Q: The target is a DUF1320 family protein: MPQYATIDDLAQLGLKKLATAGITDLDLNAALVAASETADSYMRSQFRLPLVSWGADLRRHVAMLAAWDILGAQRGFNPDSPANDIWLQRYEQAMSWFKDVSRGLVSPNVVDSTPTKRDGAPRVSTSVKRGW

The starting minibinder is: SSEEERNKERFMEVMASFFRFMQRKAGKYSPEIMRRLEELLRKYGDSSEDEMESAFREFVKKYNFSDEDIENMVKYMRFLYRRFLRKSQ

A model of the two together, with the target as the first chain:
């Protein structure tokens, strides 16, 4: 299970530690894993998974997805809090970014598992055109 | 309208993200449960907030979430319903 972002990435977004609100570090990591799985669902159309490495852009956008889920799970979630719209907007910005990645409109700073050298076996033709 | 259908999709996406996390938090992730959630939310996508809440509570009770988690999930669902599904008036 990949986890592209860390608890520190959440803290950099300004998400306070929520231990007293019923959220443990295990829960924070679970949200980051779930958000990373969402990221993979968009990235697999452009990249061979698993990723070998990834940069701050992927970490930040995964953390933005996770942060809203975490806030929704905290004990005493307040549906009237004015902060909700800010965090939901960040979530939607991250989703838009992942959709743009899936469409090839954004190139994230990642290295995928595409071999950099041939494995020693010849490859057959490079592609089969669709619809011909 | 086309905006209403886009807002239903946004609602569905955020709910799916949240419920996936809640299942992992409980140690019980299941793709089948995620599919059943999608079916429920589509079925009630034009329903009132109270009708969707009742259906959602009935759904999550099947999966052994704590009462505290159920109440948080319901509050979260109501926030999203009001944000995406309630008509602007």
């Amino acid at each position: 299970m990949p986890q592209y972002a860390t608890i520190d990435d959440l803290a950099q977004l300004g998400l306070k530690k929520l231990a007293t609100a019923g959220i443990t570090d295990l829960d924070l990591n679970a949200a980051l894993v779930a958000a990373s799985e969402t990221a993979d669902s968009y990235m697999r159309s452009q990249f061979r998974l698993p990723l070998v490495s990834w940069g701050a852009d992927l970490r930040r956008h995964v953390a933005m997805l996770a942060a809203w889920d975490i806030l929704g799970a905290q004990r005493g979630f307040n549906p009237d809090s004015p902060a909700n719209d800010i965090w939901l907007q960040r979530y939607e910005q991250a989703m838009s970014w992942f959709k743009d990645v899936s469409r090839g409109l954004v190139s994230p700073n990642v290295v995928d598992s595409t071999p950099t050298k041939r494995d020693g076996a010849p490859r057959v033709s490079t592609s089969v055109k669709r619809g011909w | 309208s086309s905006e209403e259908e886009r807002n239903k999709e946004r609602f569905m996406e955020v709910m799916a993200s949240f419920f996936r996390f809640m299942q992992r938090k409980a140690g019980k992730y299941s793709p089948e449960i995620m599919r059943r959630l999608e079916e429920l939310l589509r079925k009630y996508g034009d329903s009132s907030e109270d009708e969707m809440e009742s259906a959602f509570r009935e759904f999550v009770k099947k999966y052994n979430f704590s009462d505290e988690d159920i109440e948080n999930m319901v509050k979260y669902m109501r926030f999203l319903y009001r944000r995406f599904l309630r008509k602007s008036q």

A: All structures and binding outcomes here are computed predictions, not laboratory measurements.

Q: Binder Lys25 touches target Asp27, and binder Phe79 rests against target Trp68, Phe77, Pro79 and Asn84. Does Lys25Glu with Phe79Tyr tend to improve or spoil binding?

A: It tends to spoil predicted binding. Tyr79 adds hydrogen bonds to target Asp85, but Glu25 puts a negative charge beside Asp27. Repulsion may be responsible, though neither mutation is isolated.

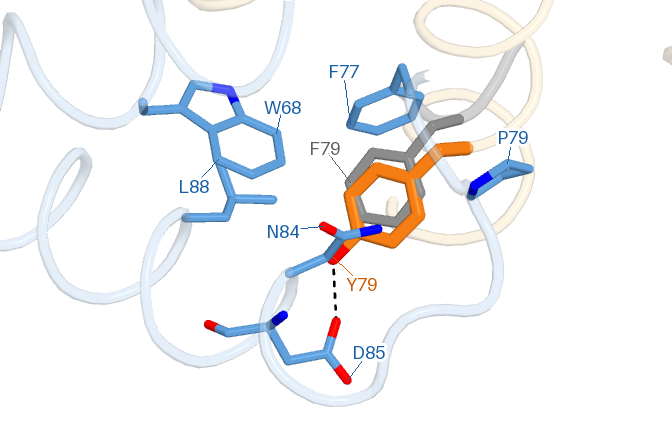
Phe79Tyr, with the old side chain gray, the new one orange, and target residues including Trp68, Phe77 and Asp85 blue. Dashes in these pictures mark polar contacts in a single prediction; the text follows the consensus of the predictions, so the two can differ.

Q: Binder Leu80, next to Phe79, grazes target Trp68 and Leu88. Would dropping Phe79His with Leu80Pro mean missing a better binder?

A: No, drop it; predicted binding declines sharply. The binder cannot be placed reliably, possibly because proline disrupts its fourth helix.

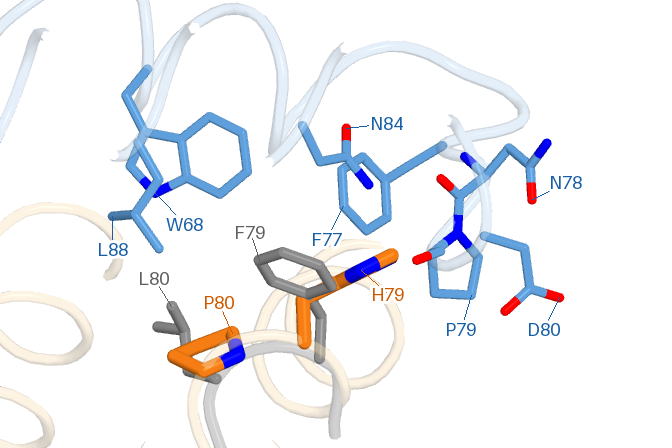
Phe79His and Leu80Pro laid onto the earlier pose, near target Trp68, Phe77 and Leu88.

Q: In the binder's first helix, Phe18 meets target Asp69, Gly72 and Ala73, while Phe21 meets target Ala30, Ala31, Asp69 and Ala73. Does Phe18Ala with Phe21Leu compromise binding?

A: Yes, severely, in the prediction. No dependable arrangement emerges. Losing both rings probably removes too much packing.

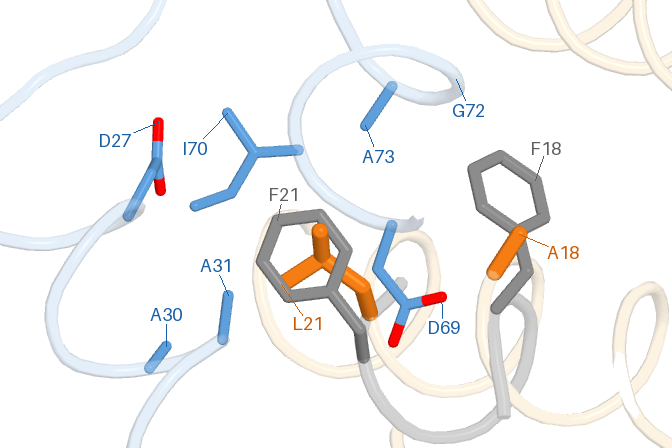
Phe18Ala and Phe21Leu near target Ala30, Asp69 and Ala73.

Q: Binder Ser2 makes no lasting target contact. Does Ser2Ala improve or spoil binding?

A: It seems to do neither in the model. Alanine also stays off the target, and the starting design remains the current lead.

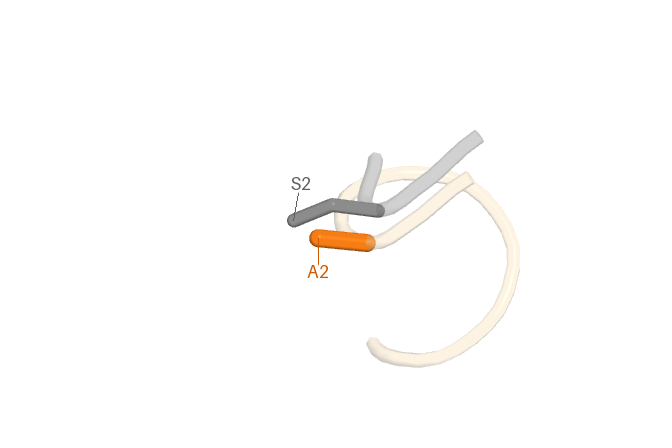
Ser2Ala, with no target residue close enough to draw.

Q: Binder Arg24 touches target Ala34 and forms a salt bridge with Glu37; binder Arg83 pairs with target Asp85. I'm tempted to drop Arg24Val with Arg83Lys. Would I miss a better binder?

A: Yes, keep it; it is predicted to bind better and becomes the current lead. Val24 only brushes target Ala30, while Lys83 retains the Asp85 bridge and reaches target Leu88. Either mutation could be responsible, but the Glu37 bridge appears dispensable.

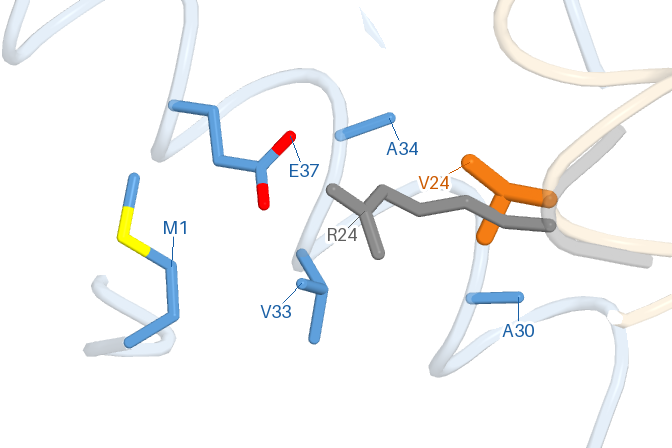
Arg24Val near target Ala30, Ala34 and Glu37.

Q: Binder Phe18 lies against target Gly72 and Ala73, with a backbone hydrogen bond to Asp69. Does Phe18Leu compromise binding relative to the current lead?

A: Yes, it compromises predicted binding. Leucine touches the same residues, but the hydrogen bond disappears, which may explain the decline.

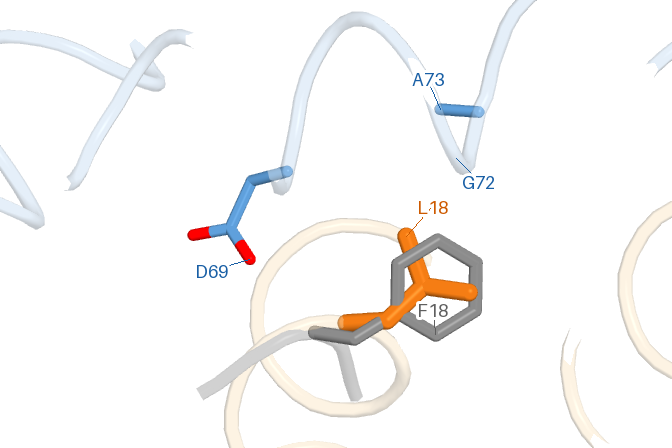
Phe18Leu beside target Asp69, Gly72 and Ala73.

Q: Binder Val14 contacts target Leu88 and Tyr91. Does Val14Asn, together with Phe18Gln, improve or spoil binding?

A: It improves modelled binding, so both mutations join the current lead. Asn14 hydrogen-bonds to target Trp68, and Gln18 keeps the Asp69 bond while adding one to the backbone of target Gly72. These polar partners plausibly suit amides, although the mutations' contributions cannot be separated.

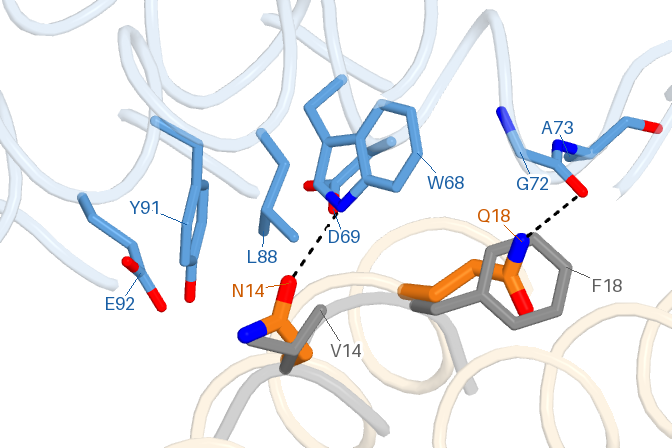
Val14Asn and Phe18Gln among target Trp68, Asp69, Gly72 and Tyr91.

Q: Binder Tyr76, in the fourth helix, nestles against target Trp68, Gly72 and Phe77, and hydrogen-bonds to Trp68. Would skipping Tyr76Phe mean missing a better binder?

A: Yes, keep it; computed binding improves, making this the current lead. The ring holds its packing without the hydroxyl. Perhaps that group is unnecessary now that binder Asn14 also bonds to Trp68, and costly to shield from water.

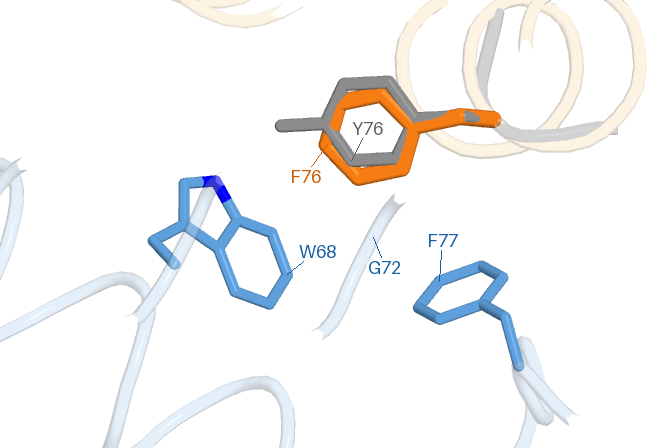
Tyr76Phe against target Trp68, Gly72 and Phe77.

Q: Binder Phe21 covers target Ala30, Ala31, Asp69 and Ala73. Does Phe21Arg compromise binding?

A: No, it is predicted to match the current lead, which stays. Arginine keeps those contacts except Ala30, its long side chain probably standing in for the ring.

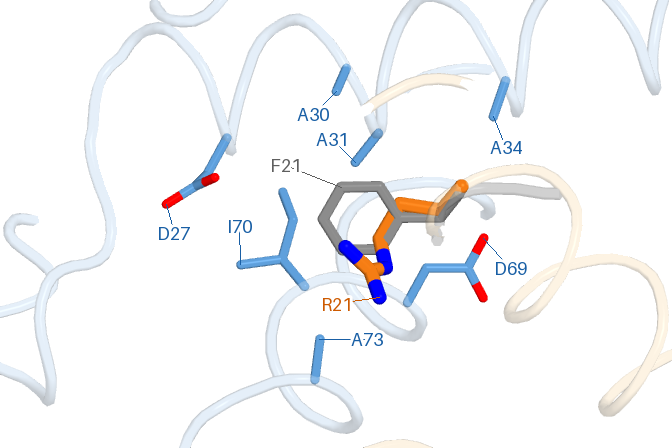
Phe21Arg near target Ala31, Asp69 and Ala73.

Q: Binder Glu13 contacts target Tyr91 and Met95 and pairs with Lys99. Does Glu13Asn, combined with Phe21Tyr on that alanine patch, help or harm binding?

A: Seemingly neither, by prediction, so neither is adopted. Tyr21 preserves the ring's contacts. Asn13 loses the salt bridge, perhaps cheaply because binder Glu9 also pairs with Lys99.

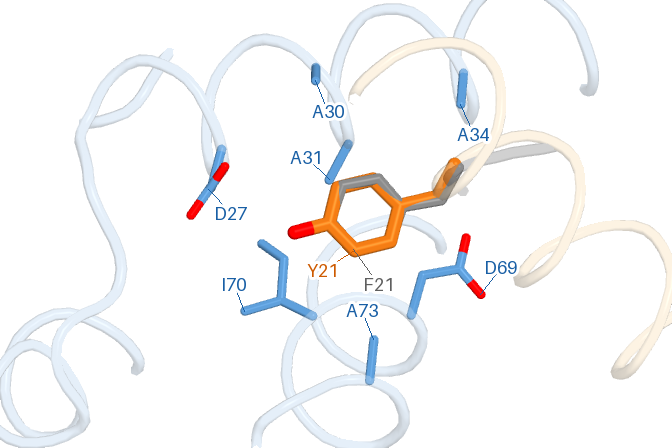
Phe21Tyr near target Ala30, Ala31, Asp69 and Ala73.

Q: Binder Glu9 has that bridge, and binder Lys75 hydrogen-bonds to the backbone of target Phe77. If I drop Glu9Ile with Lys75Tyr, do I lose a better binder?

A: No, expected binding is about the same. Ile9 loses steady contact, while Tyr75 leans on target Phe77 and Pro79. New packing may offset the lost polar contacts.

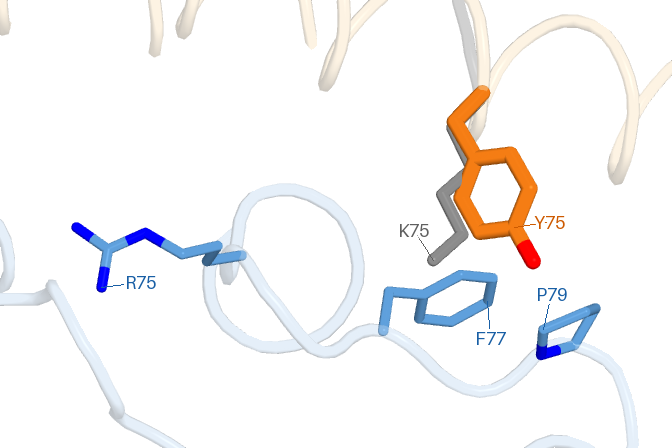
Lys75Tyr beside target Arg75, Phe77 and Pro79.

Q: Binder Arg10 and Glu68 form salt bridges with target Glu92 and Arg75, respectively. Does Arg10Lys with Glu68Leu compromise binding?

A: No, modelled binding matches the current lead without displacing it. Lys10 preserves its bridge, and Leu68 trades charge pairing for packing against Arg75, apparently an even exchange.

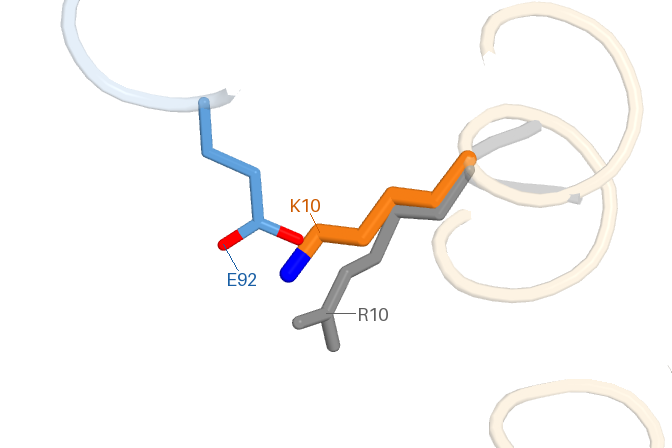
Arg10Lys beside target Glu92.

Q: Binder Glu9 pairs with target Lys99, and binder Phe76 meets target Trp68, Gly72 and Phe77. Does Glu9Leu with Phe76Trp improve or spoil binding?

A: Neither, in the prediction, so the current lead stands. Leu9 only skims Lys99, while Trp76 keeps the same partners, suggesting room for a larger ring.

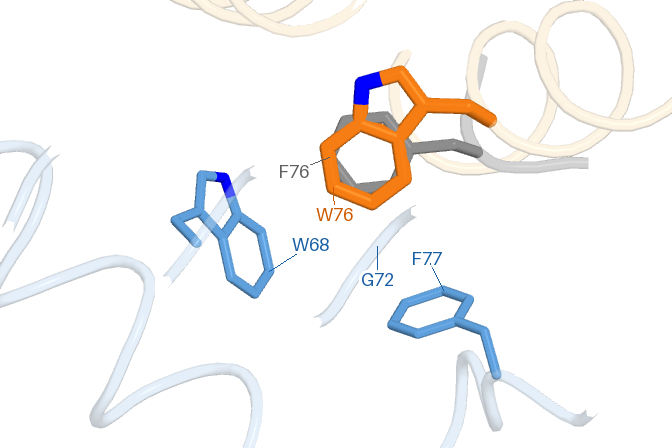
Phe76Trp against target Trp68, Gly72 and Phe77.

Q: Binder Phe21 still covers the target's alanine patch. Would leaving out Phe21Gly mean missing a better binder?

A: No, drop it; predicted binding falls steeply. Gly21 makes no stable target contact, and nearby binder Arg20 and Val24 lose some packing. Glycine probably leaves the patch bare and may loosen the helix.

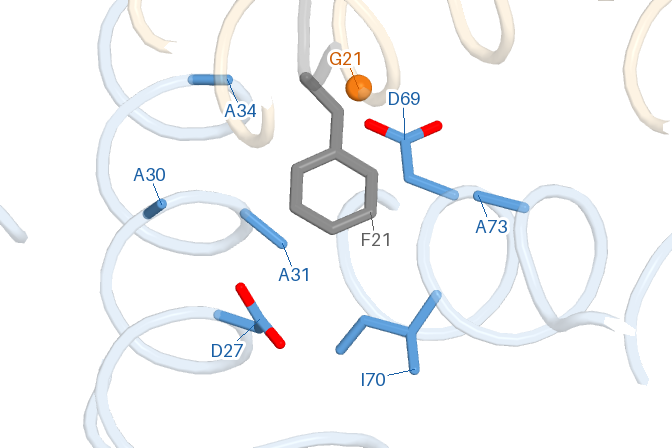
Phe21Gly near target Ala30, Ala31, Asp69 and Ala73.

Q: Binder Phe79 sits among target Trp68, Phe77, Pro79 and Asn84. Does Phe79Trp compromise binding?

A: No, computed binding is level, and the current lead is unchanged. Tryptophan additionally reaches target Leu88 and hydrogen-bonds to the Pro79 backbone. The contacts do not explain why this brings no gain.

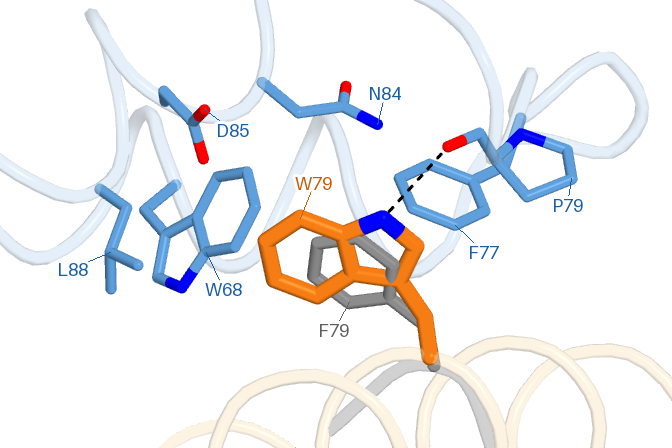
Phe79Trp among target Trp68, Phe77, Pro79 and Leu88.

Q: Binder Phe76 spans target Trp68, Gly72 and Phe77. Does Phe76Ile tend to improve or spoil binding?

A: It tends to spoil it in the model. Isoleucine retains only Gly72. The shorter, branched side chain likely cannot reach the target rings that phenylalanine, tyrosine and tryptophan all touch.

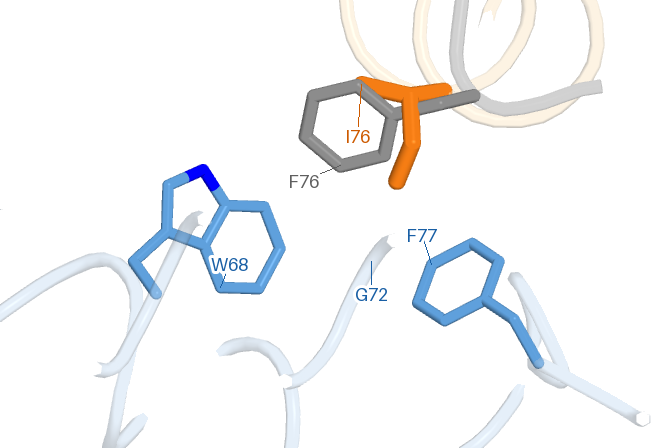
Phe76Ile near target Trp68, Gly72 and Phe77.

Q: Which design is best overall?

A: The one carrying Val14Asn, Phe18Gln, Arg24Val, Tyr76Phe and Arg83Lys, predicted to bind far better than the start: SSEEERNKERFMENMASQFRFMQVKAGKYSPEIMRRLEELLRKYGDSSEDEMESAFREFVKKYNFSDEDIENMVKFMRFLYRKFLRKSQ

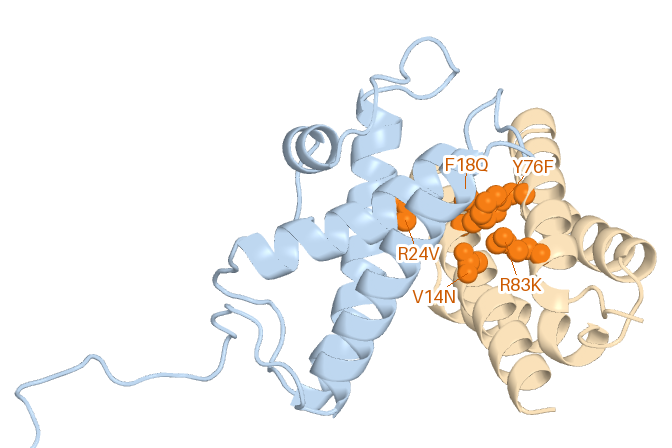
The whole final complex, with the target pale blue, the binder pale orange, and side chains that differ from the start as orange spheres.

Q: What does this target want from a binder?

A: The predictions favor substantial side chains on two patches. Binder position 21 covers target Ala30, Ala31 and Ala73, where phenylalanine, tyrosine or arginine serves. Binder positions 76 and 79 present aromatic rings to target Trp68 and Phe77, with phenylalanine suiting both and tryptophan tolerated.

They also favor Asn14 and Gln18 together, offering hydrogen bonds to the target's Trp68 and its backbone around Asp69, and Val24 paired with Lys83. Salt bridges reach target Arg75, Asp85, Glu92 and Lys99, though designs giving up a single bridge to Arg75 or Lys99 fare about as well.

The predictions argue against glycine at binder position 21, isoleucine at 76 and leucine at 18. Proline at 80, histidine at 79, shrinking 18 and 21 together, and an acid facing target Asp27 also look risky, although that evidence comes only from paired mutations.